Substitutions in a minibinder against a kinesin light chain

Proline was the most distinctive residue of the binding site on this kinesin light chain from Rotaria. It recurred in pairs in the loops between the target's helices, with a leucine just before each pair and a histidine shortly after.

Target sequence: MGEYSKAHSSYERALDIDKKVLPPNHPDLASDYNNIGLVYDKMGEYSKALSSYERSLEIRKIALPPNHPDLASSYNNIGAVYYNMGEYTKALSSYERALEIRKIALPPNHPDLATSYNNIGMVYDKMGEYSKALSSHERSLEIRKIALPPNHPDLAYSYNGIGAVYYNMGEYSKALSYYEKAQHIWKKSLPTNHPYIEGVKRNIEDVKKKM

The binder was a 94-residue miniprotein that faced these loops with two helices.

Starting sequence: MTEEEKEARLEELYQEAQRVEDAYKKKMGALDKESYKKVGKIGRAKQEGMSKEEADRLLDENRKELQKQVAGPTKEPQKQYDEVIKQIMEVKAQ

Predicted starting complex, target first:
Amino acid sequence: MGEYSKAHSSYERALDIDKKVLPPNHPDLASDYNNIGLVYDKMGEYSKALSSYERSLEIRKIALPPNHPDLASSYNNIGAVYYNMGEYTKALSSYERALEIRKIALPPNHPDLATSYNNIGMVYDKMGEYSKALSSHERSLEIRKIALPPNHPDLAYSYNGIGAVYYNMGEYSKALSYYEKAQHIWKKSLPTNHPYIEGVKRNIEDVKKKM
Amino acid sequence: MTEEEKEARLEELYQEAQRVEDAYKKKMGALDKESYKKVGKIGRAKQEGMSKEEADRLLDENRKELQKQVAGPTKEPQKQYDEVIKQIMEVKAQ
Repeated sequence: MGEYSKAHSSYERALDIDKKVLPPNHPDLASDYNNIGLVYDKMGEYSKALSSYERSLEIRKIALPPNHPDLASSYNNIGAVYYNMGEYTKALSSYERALEIRKIALPPNHPDLATSYNNIGMVYDKMGEYSKALSSHERSLEIRKIALPPNHPDLAYSYNGIGAVYYNMGEYSKALSYYEKAQHIWKKSLPTNHPYIEGVKRNIEDVKKKM
Repeated sequence: MTEEEKEARLEELYQEAQRVEDAYKKKMGALDKESYKKVGKIGRAKQEGMSKEEADRLLDENRKELQKQVAGPTKEPQKQYDEVIKQIMEVKAQ
């Protein structure tokens, strides 16, 4: 908490100085707002994170063409904040804009497309749209299986996401199978005591209680 | 091809995909930096008396110029990445 507060104060000072010295649409201002947005997001100050990211996006729209990958990153960041706020319809809209840009800008099996599909799957899961959640997560997993090595931690992230959807559907045998796939990969690919390893262990315990 | 040879080839291809992606990101970063320099110059000119209409015209021209170089599925760097992925798929099918 104290480290983020110090980082926030430093970025606010940089923004105040840059506003006085730079023209209003200067790219360093877009950077400043993005950095401030990231810090607010990590601090749980989601309304402030959103406002900062939207200012960054506004400046980027002036400098960058409509299909630029940095615009997709902005929409993804905005979508993540809406997701954390529980604003799932707005999260979905932002994530879908990021996906549309990435489909134009990137080849069809690029890992950033998989990230977009994973995020959309997470939103659909929260909305109770489980068929759409599975479809999105499976698309993400298919891309990751093609583009990434077999023990890459992002594969486990997809497996864990699919497991969560099956858990919410009451399909506990399937949920357990996917959680165990995720656990296997993360134990091989992440440091001991990584939060993802503890999280999937808890997910496995929870699903076994339901079975 | 033996399973060991197959795994070694896939590792080479995964590393090549990463190298192509890294090179693409570096090229895009350089192009973005040049575009942002022009945005800054236009912004300063506007502060020094350039009309809003002239500044907006120059900003639009700048965005269009960068757009010619933004990669898409048919652009050369994206074709290189896609070709490496196709090779990965071919090796996995063996």

Each trial made one or more substitutions in the template, meaning the best design up to that point. All structures and effects described here were computed rather than measured, and real binding may differ.

1. The binder was modified by E to D at position 21 and V to L at position 70, and its predicted affinity rose. In the first helix, D21 kept the hydrogen bond and packing that E21 had made with target H110, using a shorter side chain. In the second helix, L70 only grazed target P65 and H68, as valine had. These unchanged contacts did not explain the gain, and neither substitution could be credited alone. Both were carried into the template.

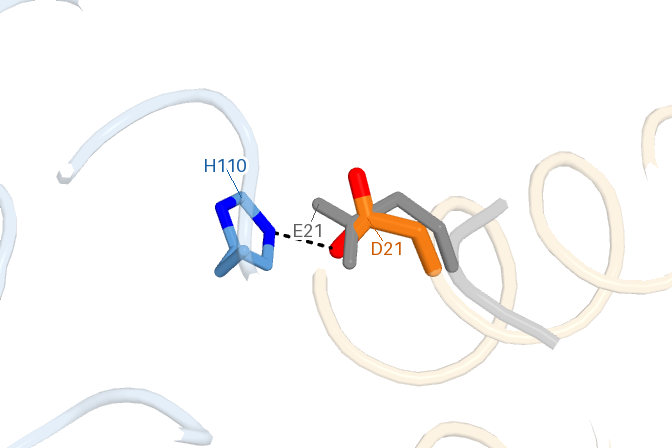
E to D at binder position 21 beside target H110, with the old side chain in gray, the new one in orange and the target in blue. The close-ups each come from a single predicted structure, whose polar contacts are dashed; the text follows the consensus of the predictions, so the two can differ.

2. What L to M at position 66 did, basically, was leave predicted binding as it was. This second-helix leucine had rested against target L64 and P65. Methionine kept both contacts and also reached target H68, while binder D32 stopped packing on that histidine. One nonpolar side chain apparently served about as well as the other, and the template kept L66.

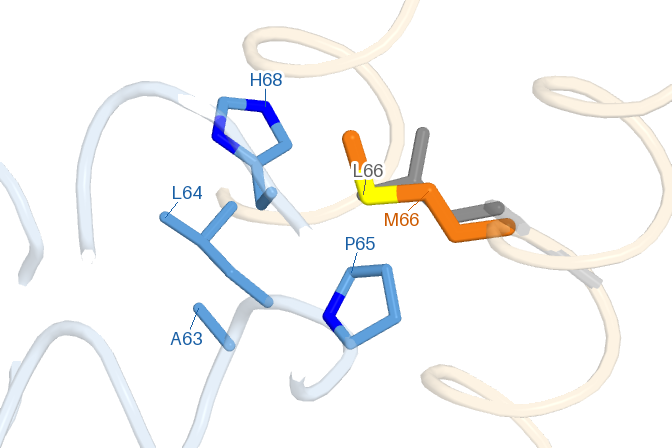
L to M at binder position 66, with target A63, L64, P65 and H68.

3. The binder with Y to E at position 81 was a far weaker predicted hit than the template. From the second helix, the tyrosine had lain against target P107 and H110, whereas the glutamate variant could not be placed reliably on the target. An aromatic ring offers a broad face to proline and histidine rings, and a smaller, charged side chain probably could not stand in for it. Y81 stayed.

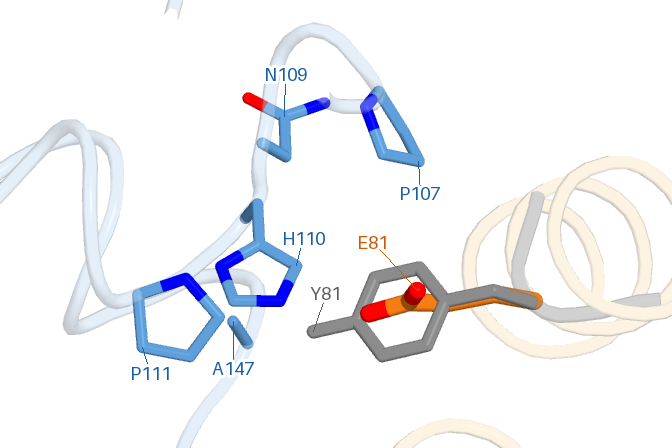
Y to E at binder position 81, with target P107, N109, H110, P111 and A147.

4. The variant with N to W at position 62 was set against the template, and its computed binding was far inferior. The asparagine, in the second helix, had only brushed target A63, and with tryptophan no dependable binding geometry emerged. The loss of so light a contact hardly explained the result, but the bulky ring may have lacked room. The substitution was dropped.

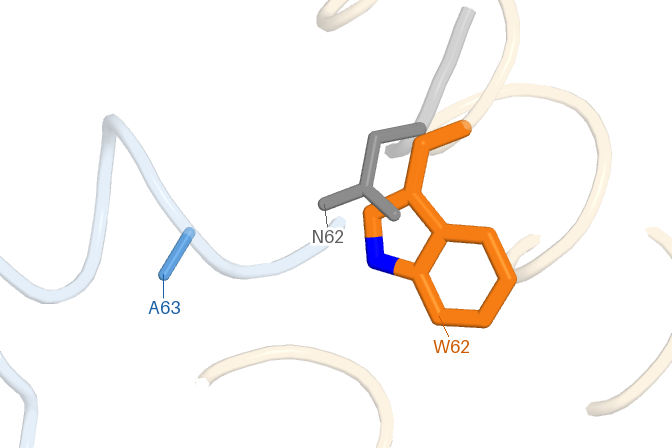
N to W at binder position 62, with target A63.

5. With L to M at position 59 and Y to L at position 81, the binder's predicted affinity fell. In the template's second helix, L59 had touched target I62, and Y81 had covered target P107 and H110. The variant's placement was too uncertain for new contacts to be read. Losing the ring was a plausible cause given trial 3, although this pair of substitutions could not establish it. Neither was kept.

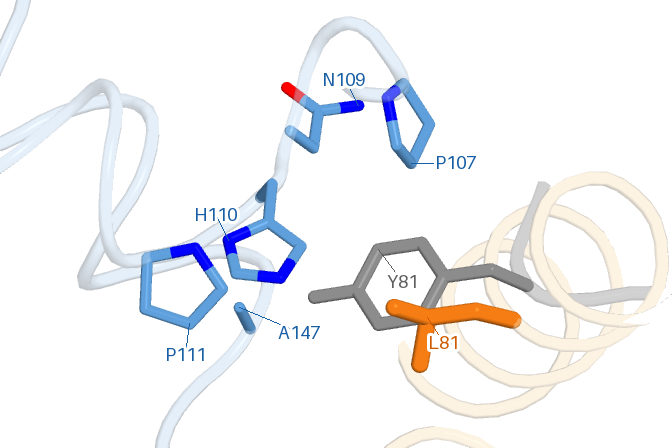
Y to L at binder position 81, with target P107, N109, H110, P111 and A147.

6. Changing Q to L at position 67 left modelled binding essentially where it was. Both side chains leaned on target P65 from the second helix, which suggested that this contact did not need the glutamine amide. Elsewhere, binder Y14 gained a hydrogen bond to the backbone of target L148, with no evident benefit overall. The template was unchanged.

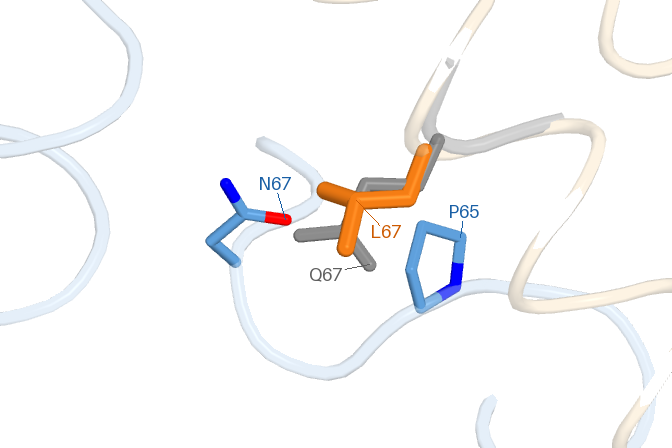
Q to L at binder position 67, with target P65 and N67.

7. The binder with L to V at position 66 and Q to V at position 78 was predicted to be a hit comparable to the template. In the second helix, the shorter V66 held on to target P65 but lost L64, and V78 still touched target P107 but gave up the glutamine's hydrogen bond to the A105 backbone. Binder L70 picked up packing on target H68 as binder D32 lost it, and binder D82 came against target P107. Gains and losses may have balanced, and neither valine was adopted.

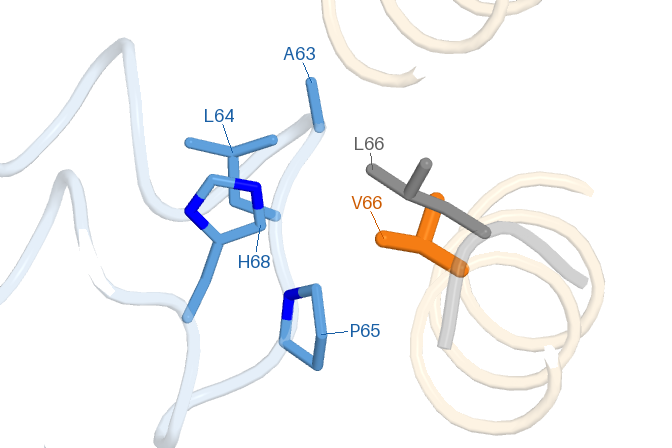
L to V at binder position 66, with target A63, L64, P65 and H68.

8. When the variant with R to G at position 63 was compared with the template, its predicted binding was far poorer. The arginine had donated a hydrogen bond to the backbone of target I62 and lain along I62 and L64. With glycine, the complex had no trustworthy arrangement. Removing the side chain probably cost both kinds of contact, and glycine may also have loosened the binder's second helix. R63 was retained.

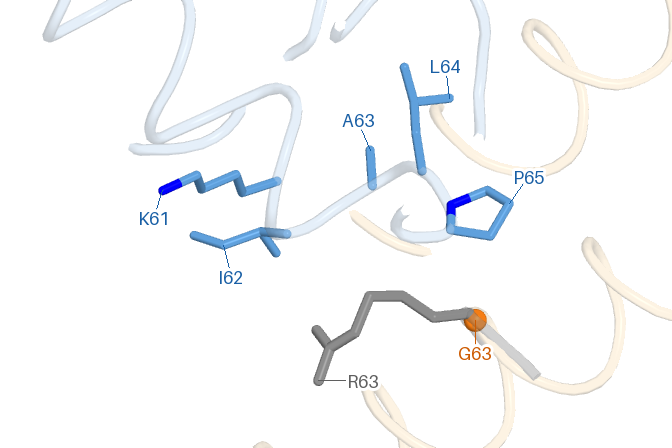
R to G at binder position 63, with target K61, I62, A63, L64 and P65.

9. The first helix was modified through Y to W at position 14 and Y to I at position 36, and expected affinity fell. Y14 had packed against target A147, L148 and P149, whereas tryptophan shifted to L148, P149 and P150 and hydrogen-bonded to the I146 backbone. Y36 had spanned target P27, A63 and L64, but isoleucine reached only P27. Binder S35 and V39 also lost their contacts with target A63, and binder M89 parted from target I146. The thinner packing may have caused the decline, though neither substitution could be singled out. Both tyrosines stayed.

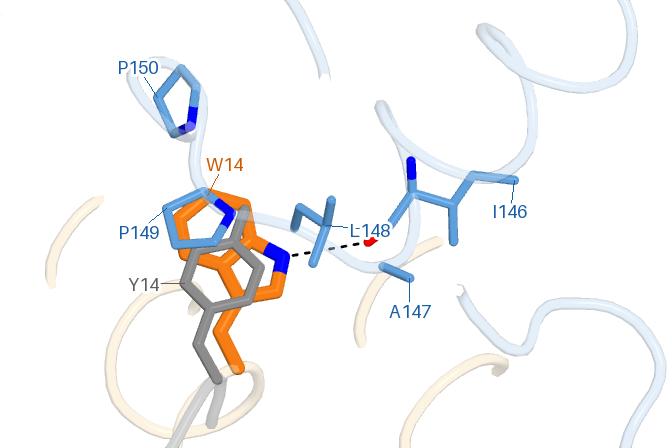
Y to W at binder position 14, with target I146, A147, L148, P149 and P150.

10. What G to L at position 43 did was boost predicted binding by a large margin. The glycine, in the first helix, had made no consistent contact, while leucine reached target P23 and H26. Next door, binder R44 gained a hydrogen bond to the backbone of target V21. Covering these rings with a nonpolar side chain, perhaps helped by a steadier helix, seemed to outweigh the loss of binder M28's packing on target H68 and binder S35's hydrogen bond to target A63. L43 joined the template.

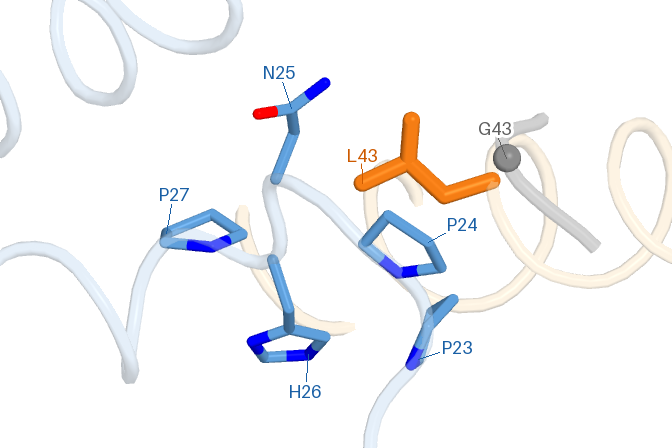
G to L at binder position 43, with target P23, P24, N25, H26 and P27.

11. The binder with P to F at position 77 was a stronger predicted hit than the template. The proline had no lasting contact with the target, but phenylalanine settled against target L106 and P107. Binder M28 regained target H68, binder R44 met target P23, and binder Q78 added a hydrogen bond to the backbone of target I104, although binder D21 stopped packing on target H110. The ring probably suited this nonpolar patch, and removing a proline may also have regularized the second helix. F77 was carried forward.

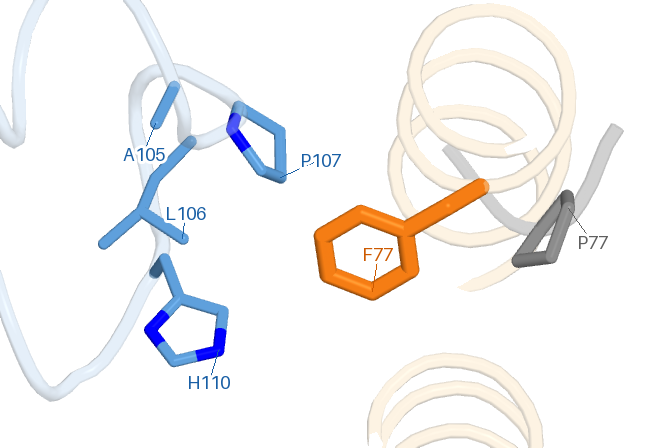
P to F at binder position 77, with target A105, L106, P107 and H110.

12. The variant with R to K at position 63 was set against the template, and its modelled binding was about the same. Arginine had hydrogen-bonded to the backbone of target I62 and touched I62, A63 and L64. Lysine bonded to the backbone of target K61 instead and lay along A63, L64 and P65. Together with the glycine result, this suggested that a long side chain tipped with a hydrogen-bond donor was enough here. The template kept R63.

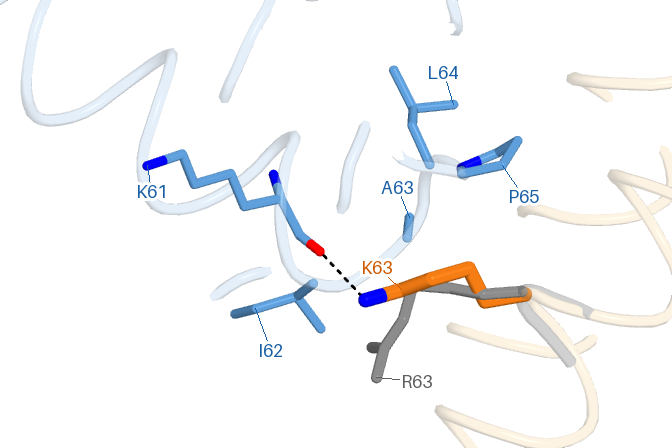
R to K at binder position 63, with target K61, I62, A63, L64 and P65.

13. The binder was modified by L to M at position 59 alone, and its predicted affinity held steady. Methionine met target I62 just as leucine had, preserving a nonpolar contact. This pointed to position 81 as the likelier source of the loss in trial 5, although the template had changed since then. L59 remained.

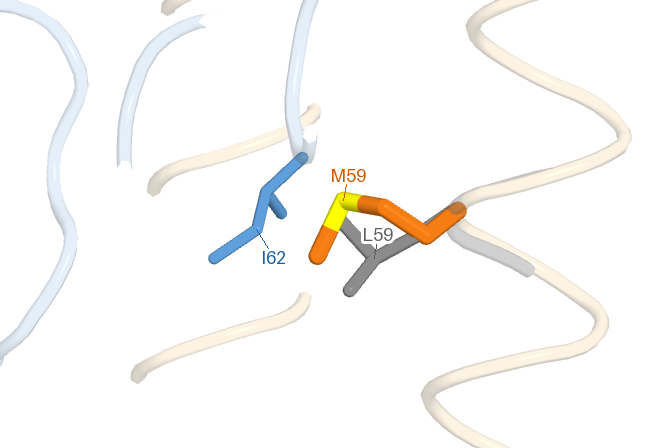
L to M at binder position 59, with target I62.

14. Substituting Q to F at position 78 basically left computed binding as it was. The glutamine's hydrogen bonds to the backbone of target I104 and A105 gave way to ring packing on A105, L106 and P107, and binder D21 again packed on target H110. The exchange of polar for nonpolar contact appeared roughly even, and it was not adopted.

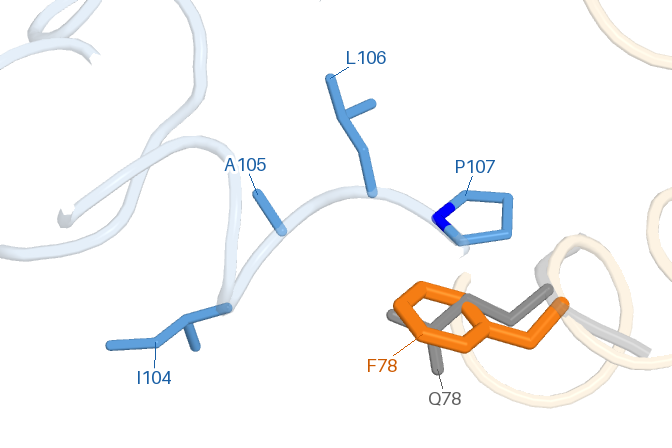
Q to F at binder position 78, with target I104, A105, L106 and P107.

15. The binder with D to K at position 32 was predicted to be a weaker hit than the template. This first-helix aspartate had hydrogen-bonded to target H68 and packed against it, despite sitting near the like charge of target D70. Lysine formed a salt bridge with D70 and touched target L64, but it left H68. Binder M28 also lost H68 and binder L43 lost target N25, while binder R63 gained target P65. The hold on the histidine seemed to be worth more than the new charge pair, and D32 stayed.

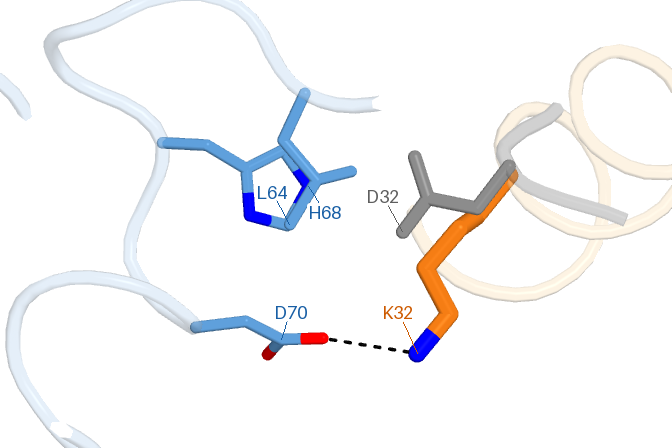
D to K at binder position 32, with target L64, H68 and D70.

16. Set against the template, the variant with Q to H at position 78 was indistinguishable in predicted binding. Histidine kept the hydrogen bond to the backbone of target A105, lost the one to I104, and rested on L106 and P107. As with valine and phenylalanine, packing may have compensated for reduced hydrogen bonding. The template kept Q78.

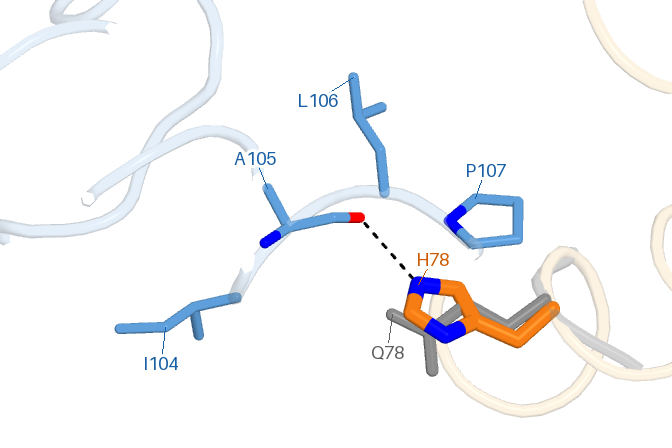
Q to H at binder position 78, with target I104, A105, L106 and P107.

17. With Y to M at position 36, the binder's expected affinity held steady. Methionine still bridged target P27 and L64 but lacked the tyrosine's contact with A63. Elsewhere, binder M28 came away from target H68 and binder L43 from target H26. A long, flexible side chain seemed able to replace the ring, spanning a gap that isoleucine had not in the paired substitution of trial 9. Y36 was retained.

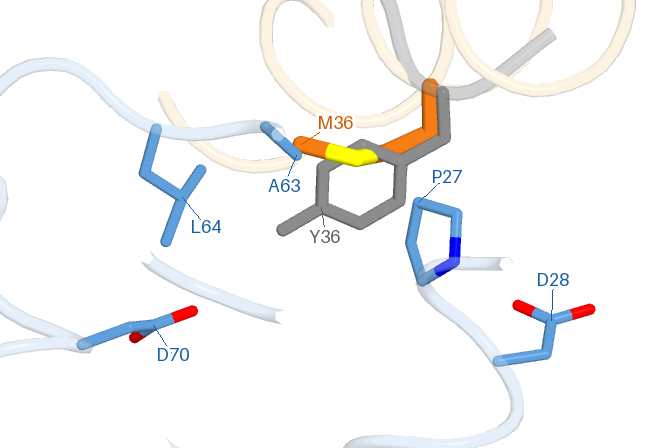
Y to M at binder position 36, with target P27, D28, A63, L64 and D70.

The best design overall was the template reached in trial 11, which was predicted to bind far better than the start, with a confidently modelled interface. It carried E to D at position 21, G to L at position 43, V to L at position 70 and P to F at position 77.

Final sequence: MTEEEKEARLEELYQEAQRVDDAYKKKMGALDKESYKKVGKILRAKQEGMSKEEADRLLDENRKELQKQLAGPTKEFQKQYDEVIKQIMEVKAQ

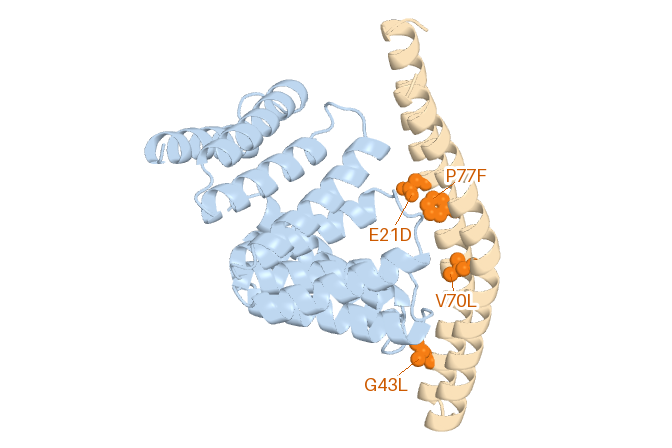
The whole final complex, with the target in pale blue, the binder in pale orange and the side chains that differ from the start as orange spheres.

Against this target, the predictions favored nonpolar and aromatic side chains laid over the proline-rich loops: binder L43 on target P23 and H26, binder F77 on target L106 and P107, and binder Y81 on target P107 and H110. They also favored a long hydrogen-bond donor, arginine or lysine, at binder position 63 to reach the target's backbone, and aspartate over lysine at position 32 to engage target H68. Binder D21 and L70 were favored only as a tested pair.

The predictions were more permissive at other binder positions, accepting methionine at 36, 59 and 66, leucine at 67, and either polar or nonpolar side chains at 78. They argued against glutamate and probably leucine at 81, glycine at 63, tryptophan at 62, and tryptophan at 14 combined with isoleucine at 36. They also disfavored giving up the histidine contact at position 32 for a salt bridge.